Side-chain changes in a nanobody against an HxlR-type protein

The target is an HTH hxlR-type domain-containing protein from Bacteroidota. The site lies mostly on helices, with adjoining loop and strand residues.

Target sequence: MNFEEFKNCGLRRSLDVLSGKWKPLILQNLFEEDRVRFVELWRNMPRVSKKVLAEQLKQLEEDFIIERIEVYNFPSEVYYKLTENGRKLGPVLSELHLWGNGLSKKMD

Starting nanobody (VHH) sequence: EVQLVESGGGLVQPGRSLTLSCAASGFIVRNGIVGWYRQAPGKQRELVAAISPVIITYADSVKGRFTISRDNAKNSIYLQMNSLRPEDTALYYCAARAPLTDEIYWGQGTQVTVSS

Here is the predicted structure of the unmutated complex.
């Protein structure tokens, strides 16, 4: 594999999408709820700043993993939900989770 | 609270068909890894079929005879069992897991008996 082939490699793109300390926990919340408000995500996060959470949500949106939905009711609300691509990422992340659990056994 | 409720089991003759249903509450079926397991007397529980957003998997012993499906609007999964054989006799369980958790939720099971 030459450098140009590496730059377009699917594994490289996948790792770039998943790069972010809080993205696993954001995605966990979205797999467990049909849609989630920003405030609810923030409340479920251990001491993440609203700025950092907003930045990581924006990255996931730009990568087509989640979508931002405005619901025009009273009061108006902003929600996040998985796209079809985001739902398909679930089984992939599940395999990574199980594989990673095997690594932690060495440290115990 | 997650609840999985199976239905559709029964006594049938070999060669006949049954449809199992599993209704979920407190769990989002379309996002999960969900499926059917079975346990015959004296045997270990085994996977029958699983469905996720990416792939459907079948045990070799049921390929071509069983079909798993999902109804996202009803938050339910189904198992269509055709050409039933005596060896398909078992207690059938609905099971569900969210992608980033280790917890598996189980139903109470529904009995399928295939006998002359």
């Amino acid at each position: 594999m030459n450098f140009e082939e590496f730059k377009n490699c699917g594994l490289r793109r996948s790792l770039d999408v998943l790069s972010g300390k809080w993205k696993p926990l954001i995605l966990q919340n979205l797999f467990e709820e049909d849609r989630v408000r920003f405030v609810e995500l923030w409340r479920n996060m251990p001491r993440v700043s609203k700025k950092v959470l907003a930045e990581q949500l924006k990255q996931l949106e730009e990568d087509f993993i989640i979508e931002r939905i405005e619901v025009y009711n009273f009061p108006s609300e902003v929600y996040y939900k998985l796209t079809e691509n985001g739902r398909k990422l679930g089984p992939v992340l599940s395999e990574l989770h199980l594989w990673g659990n095997g690594l932690s056994k060495k440290m115990d | 609270e997650v609840q999985l409720v199976e239905s559709g089991g029964g006594l049938v003759q070999p060669g006949r068909s049954l449809t199992l249903s599993c209704a979920a509450s407190g769990f989002i079926v379309r996002n999960g890894i969900v499926g059917w397991y079975r346990q015959a007397p004296g045997k270990q529980r085994e996977l029958v079929a699983a469905i996720s957003p990416v792939i459907i998997t079948y045990a070799d012993s049921v390929k071509g005879r069983f079909t798993i499906s999902r109804d996202n609007a009803k938050n339910s999964i189904y198992l269509q069992m055709n050409s039933l054989r005596p060896e398909d006799t078992a207690l059938y369980y609905c099971a569900a897991r969210a992608p980033l958790t280790d917890e598996i939720y189980w139903g109470q099971g529904t009995q399928v008996t295939v006998s002359s």

All structures and binding effects described here are computed, and none is measured experimentally. Numbering is sequential along each chain and follows no antibody scheme. Each design changes binder residues in the template, meaning the best design so far.

The first design makes I28Y in CDR1, where Ile28 rests against target Glu33 and Asp34. With this change, the binder's predicted hold loosens sharply. No reliable placement emerges, perhaps because the larger ring fits poorly against this target loop.

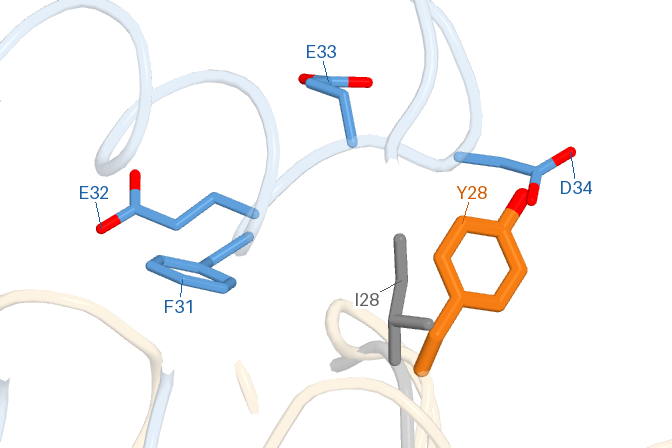
I28Y overlaid on the template's pose, with the old side chain gray, the new one orange and target Phe31 to Asp34 blue. Here and below, any dashes link polar atoms that lie close in one sampled model; a bond that most other predictions lack is treated as absent in the text.

In CDR3, L100N replaces a leucine nestled among target Leu27, Gln28, Phe31 and Leu93. In silico, it should greatly lower affinity. The new contacts are uncertain, but a polar amide probably suits this largely hydrophobic patch poorly.

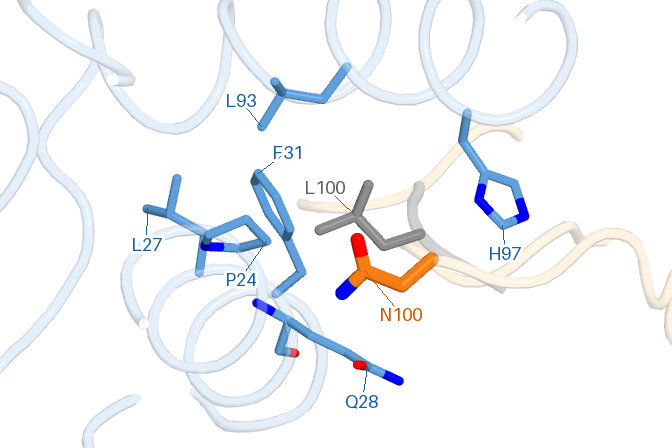
L100N overlaid on the template's pose, near target Leu27, Gln28, Phe31 and Leu93.

The next design combines R30F, S52L and P99Y. Binder Arg30 forms a salt bridge with target Asp34, Ser52 grazes target Pro91, and Pro99 meets target Phe31 and Gly90 while its backbone hydrogen-bonds to Ser94. Once these changes are introduced, the modelled interaction weakens greatly. The complex is poorly defined, and the individual effects cannot be separated.

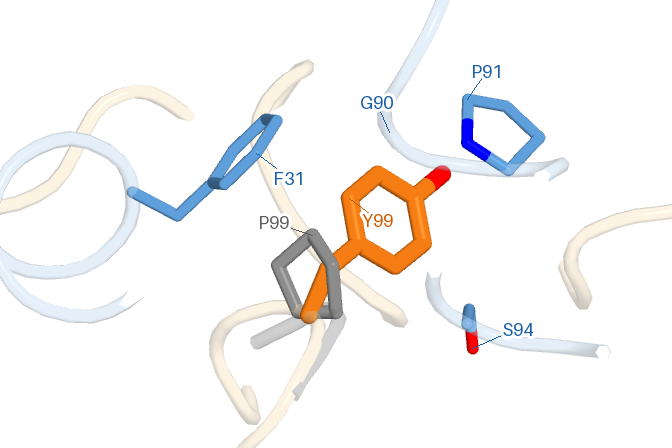
P99Y beside target Phe31, Gly90, Pro91 and Ser94.

L100F puts a ring in place of the leucine touching target Leu27 and Leu93. The binder is predicted to end up binding worse. Its placement is uncertain, but the result suggests that this patch needs a particular shape as well as hydrophobicity.

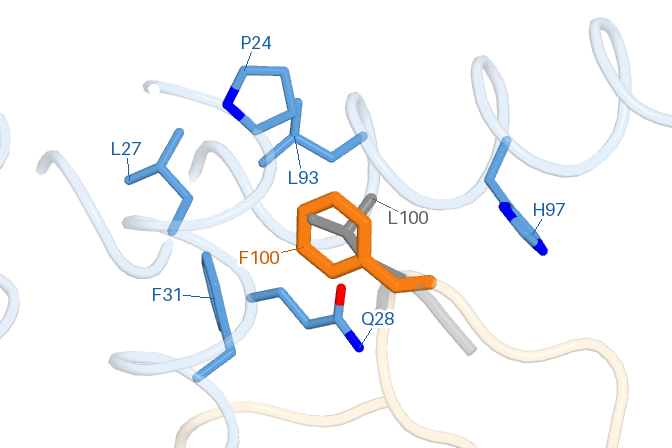
L100F among target Leu27, Gln28, Phe31 and Leu93.

P99V replaces the CDR3 proline lying against target Phe31 and Gly90. Applied to the template, it disfavors computed binding. No dependable structure results, though losing the proline ring may relax a useful loop shape.

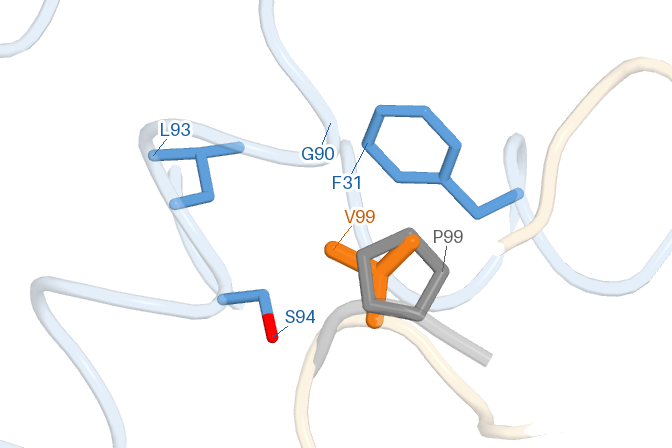
P99V near target Phe31, Gly90, Leu93 and Ser94.

R30K exchanges the CDR1 arginine that pairs with target Asp34, close to the target's positive Lys81 and Arg87. With lysine, the predicted hold is essentially unchanged, and the template keeps arginine. Lysine retains the salt bridge and the same neighbors, which probably explains the tolerance.

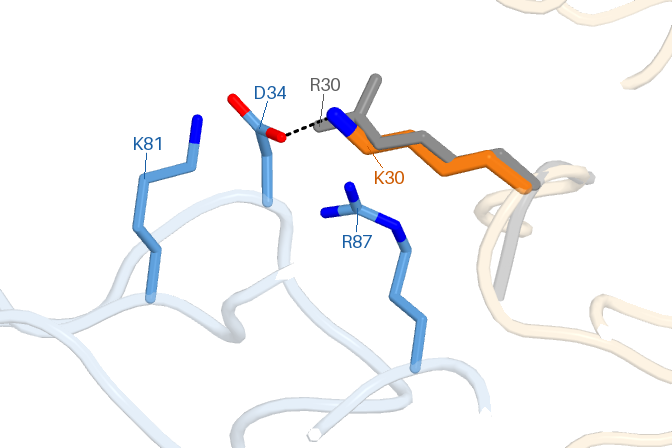
R30K with target Asp34, Lys81 and Arg87.

D102G removes a CDR3 side chain that hydrogen-bonds to target His97 and Asn101. By computation, affinity should fall steeply. The binder cannot be placed with confidence; the missing hydrogen-bond acceptors and a more flexible backbone are both plausible causes.

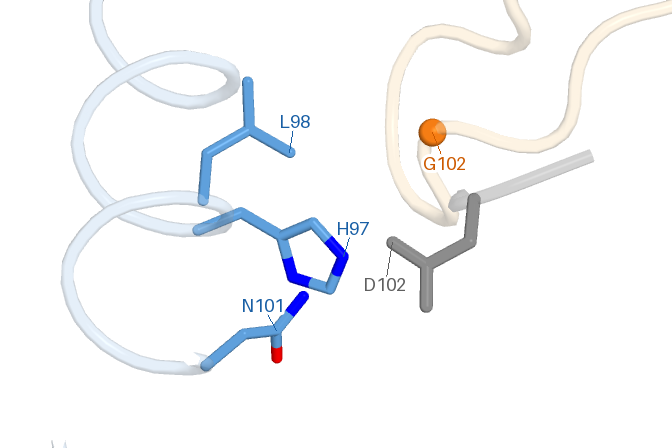
D102G overlaid on the template's pose, near target His97, Leu98 and Asn101.

I28Y, R97K and A98S come together. Binder Ile28 touches target Glu33 and Asp34, Arg97 hydrogen-bonds to target Ser94, and Ala98 just reaches target Glu32. Once all are introduced, the predicted interaction weakens. The loss is milder than with I28Y alone, but the structure is too uncertain to show why.

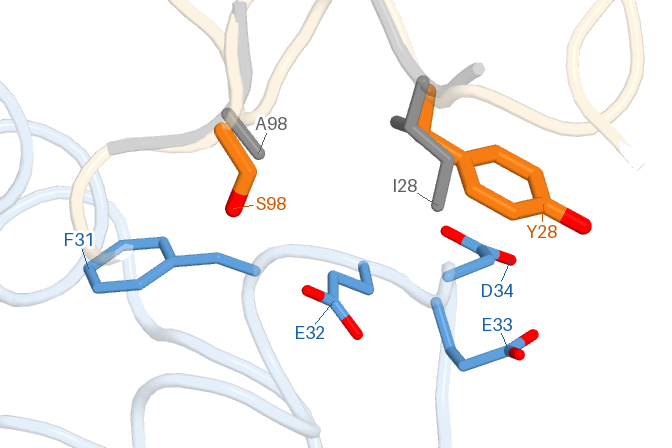
I28Y and A98S beside target Phe31, Glu32, Glu33 and Asp34.

As for P99L, which again replaces the proline against target Phe31 and Gly90, the binder is expected to bind far worse. Its contacts are unresolved. Since leucine costs more than valine, crowding may add to the loss of backbone restraint.

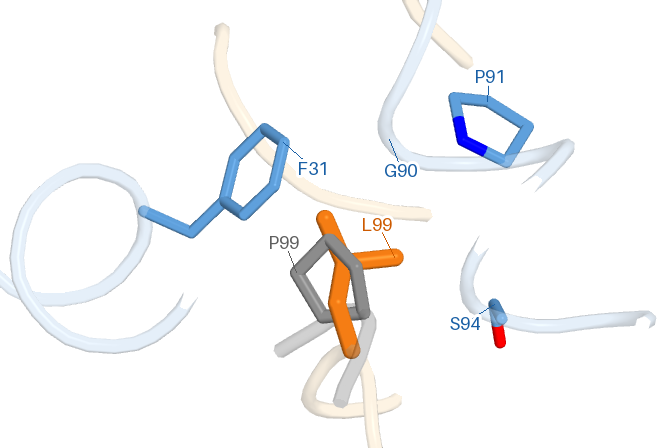
P99L near target Phe31, Gly90, Pro91 and Ser94.

A98Y enlarges the CDR3 alanine that only brushes target Glu32. Applied to the template, it favors predicted binding and is carried forward. Tyr98 lies against target Phe31 and Glu32, and binder Thr101 now meets target Gln28. The ring likely covers surface that alanine leaves open.

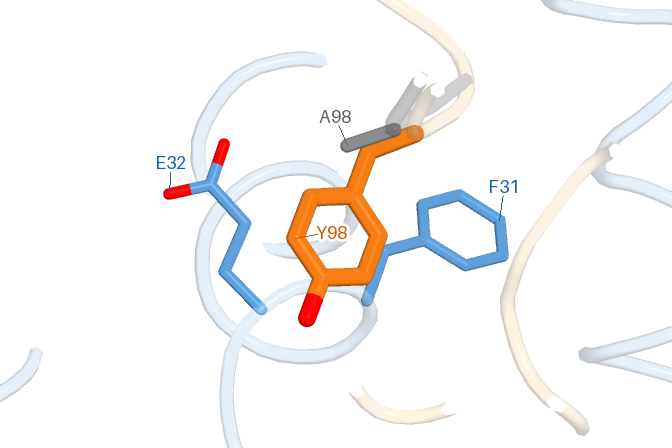
A98Y with target Phe31 and Glu32.

S52W alters a CDR2 serine that sits against target Pro91 in the new template. With tryptophan, the modelled hold loosens drastically. No convincing arrangement is found, possibly because the bulky indole has no room beside the target helix.

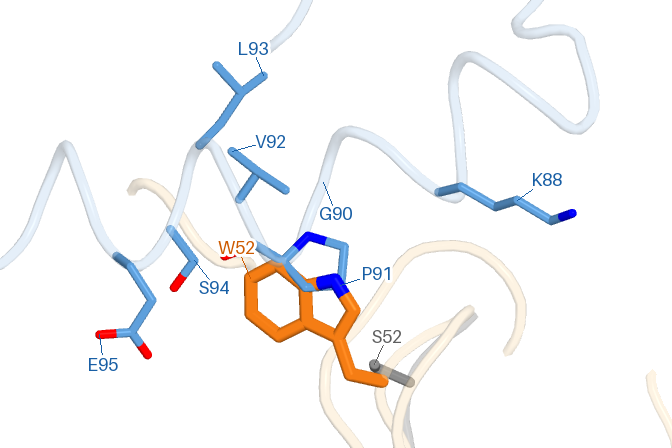
S52W overlaid on the template's pose, near target Gly90, Pro91 and Ser94.

P53R replaces the neighboring proline, which contacts target Arg87, Lys88 and Pro91. In silico, it should lower affinity substantially. The geometry is uncertain, but repulsion between the new arginine and those basic target residues is a reasonable explanation.

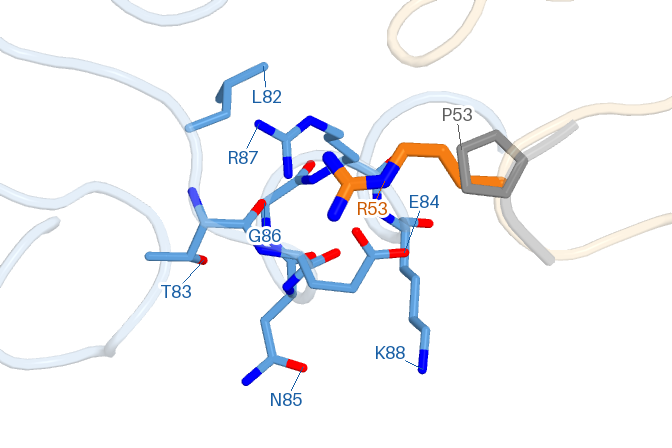
P53R overlaid on the template's pose, near target Glu84, Arg87 and Lys88.

T101R changes the CDR3 threonine touching target Gln28. Once it is introduced, the computed interaction strengthens, and this design becomes the template. Arg101 keeps that contact and reaches target Glu32 to form a salt bridge. This pairing apparently outweighs the packing lost between binder Ile28 and target Asp34, and between binder Leu100 and target Leu27 and Phe31.

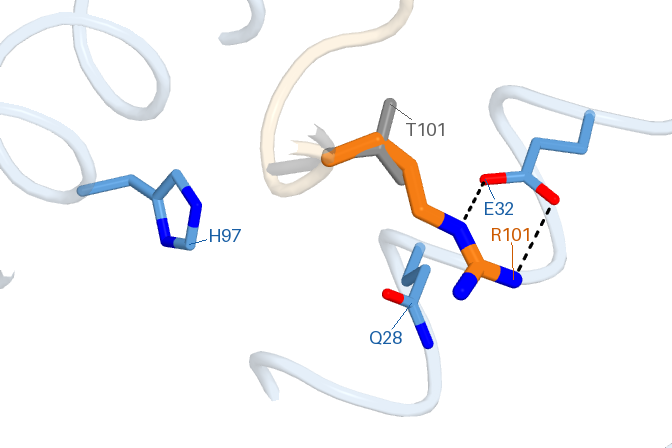
T101R with target Gln28, Glu32 and His97.

Another design joins I33M in CDR1 with P53Y and V54D in CDR2. Binder Ile33 skims target Pro91 and Ser94, while Pro53 and Val54 both touch target Lys88 and Pro91, and Pro53 also meets target Arg87. The binder ends up with better predicted binding, and all three changes are kept. Met33 rests on target Ser94, and Tyr53 preserves the proline's contacts while hydrogen-bonding to target Glu84. Asp54 has no lasting partner. Binder Ile55 now meets target Pro91, and Leu100 regains target Leu27 but leaves Pro24. Closer packing and negative charge near a basic patch may both help, but no change can be credited alone.

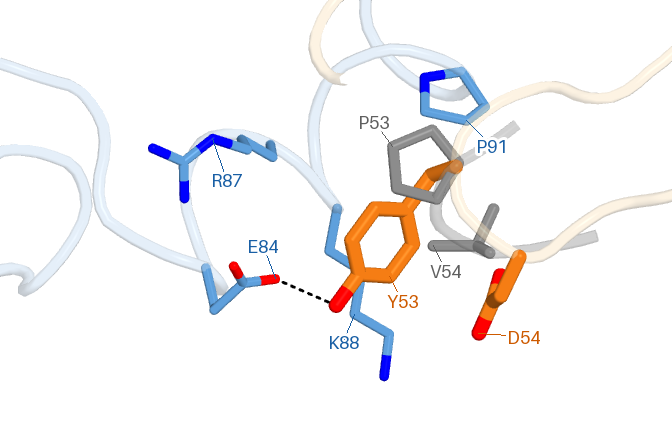
P53Y and V54D beside target Glu84, Arg87, Lys88 and Pro91.

Y53I, I55F and L100I replace the tyrosine bonded to target Glu84, the isoleucine on target Pro91 and the leucine beside target Leu27 and Leu93. Applied together, they disfavor modelled binding. Ile53 loses target Glu84 and Lys88, Phe55 stays on Pro91, and Ile100 loses target His97 and the backbone hydrogen bond to Gln28. Binder Asp54 also comes near the like-charged target Glu84. Any of these differences could contribute.

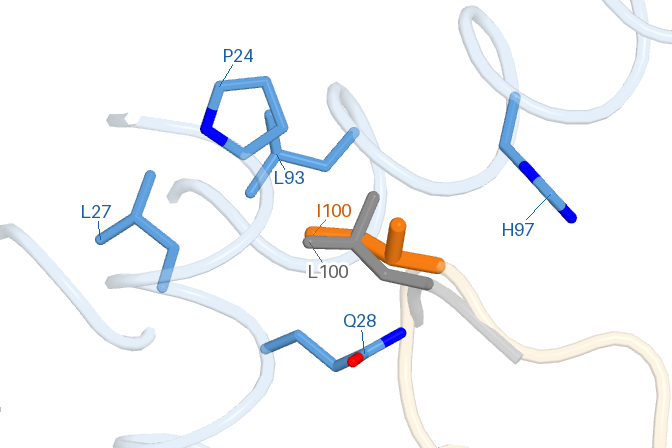
L100I among target Leu27, Gln28, Leu93 and His97.

Y53A alone trims the tyrosine that spans target Glu84, Arg87, Lys88 and Pro91. With alanine, the predicted hold is about the same, and the template keeps tyrosine. Ala53 still touches Lys88 and Pro91, while binder Asp54 gains a salt bridge with target Lys88 that may offset the lost hydrogen bond.

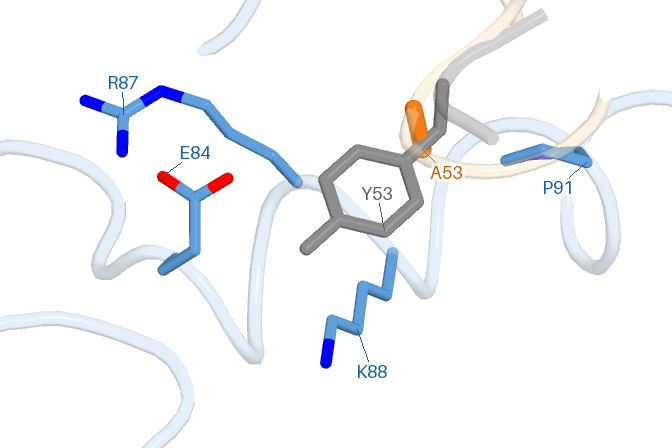
Y53A with target Glu84, Arg87, Lys88 and Pro91.

P99V is repeated on the current template, where the proline still meets target Phe31 and Gly90. In silico, it should again lower affinity. Val99 keeps both contacts, but binder Tyr98 loses target Phe31, while Tyr53 gains packing against target Glu84. This is consistent with proline shaping the loop for its neighbors.

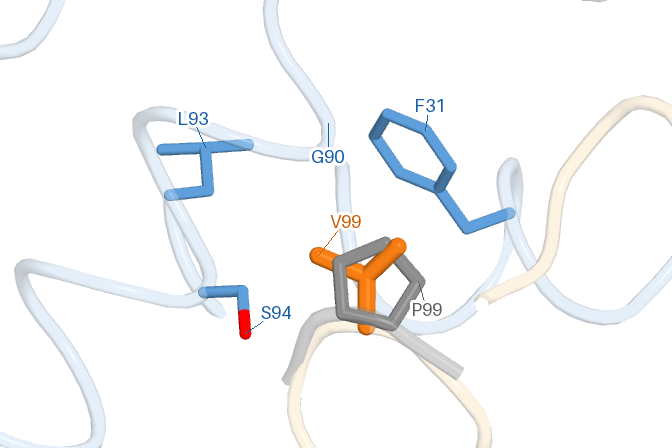
P99V beside target Phe31, Gly90, Leu93 and Ser94.

The best design overall carries I33M, P53Y, V54D, A98Y and T101R. It is predicted to bind far better than the start, with a confidently modelled interface.

Final sequence: EVQLVESGGGLVQPGRSLTLSCAASGFIVRNGMVGWYRQAPGKQRELVAAISYDIITYADSVKGRFTISRDNAKNSIYLQMNSLRPEDTALYYCAARYPLRDEIYWGQGTQVTVSS

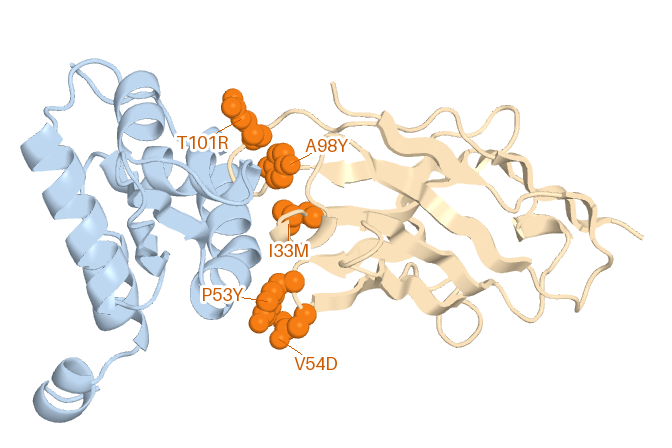
The whole final complex, with the target pale blue, the binder pale orange and side chains that differ from the start as orange spheres.

The predictions favor an interface carried chiefly by CDR3. They prefer tyrosine at position 98 against target Phe31 and Glu32, proline at 99, leucine at 100 in the hydrophobic patch, arginine at 101 paired with target Glu32, and aspartate at 102 bonded to target His97 and Asn101. In CDR1, isoleucine is preferred to tyrosine at 28, and either arginine or lysine serves at 30. Binder Asn31 and Arg97 supply further hydrogen bonds, although neither is varied alone. In CDR2, a small serine suits position 52, while 53 accepts tyrosine or alanine when Met33 and Asp54 are present.

The same predictions argue against replacing binder Pro99, putting a polar or aromatic residue at 100, removing the side chain at 102, adding great bulk at 52, or placing a positive charge at 53 beside target Arg87 and Lys88.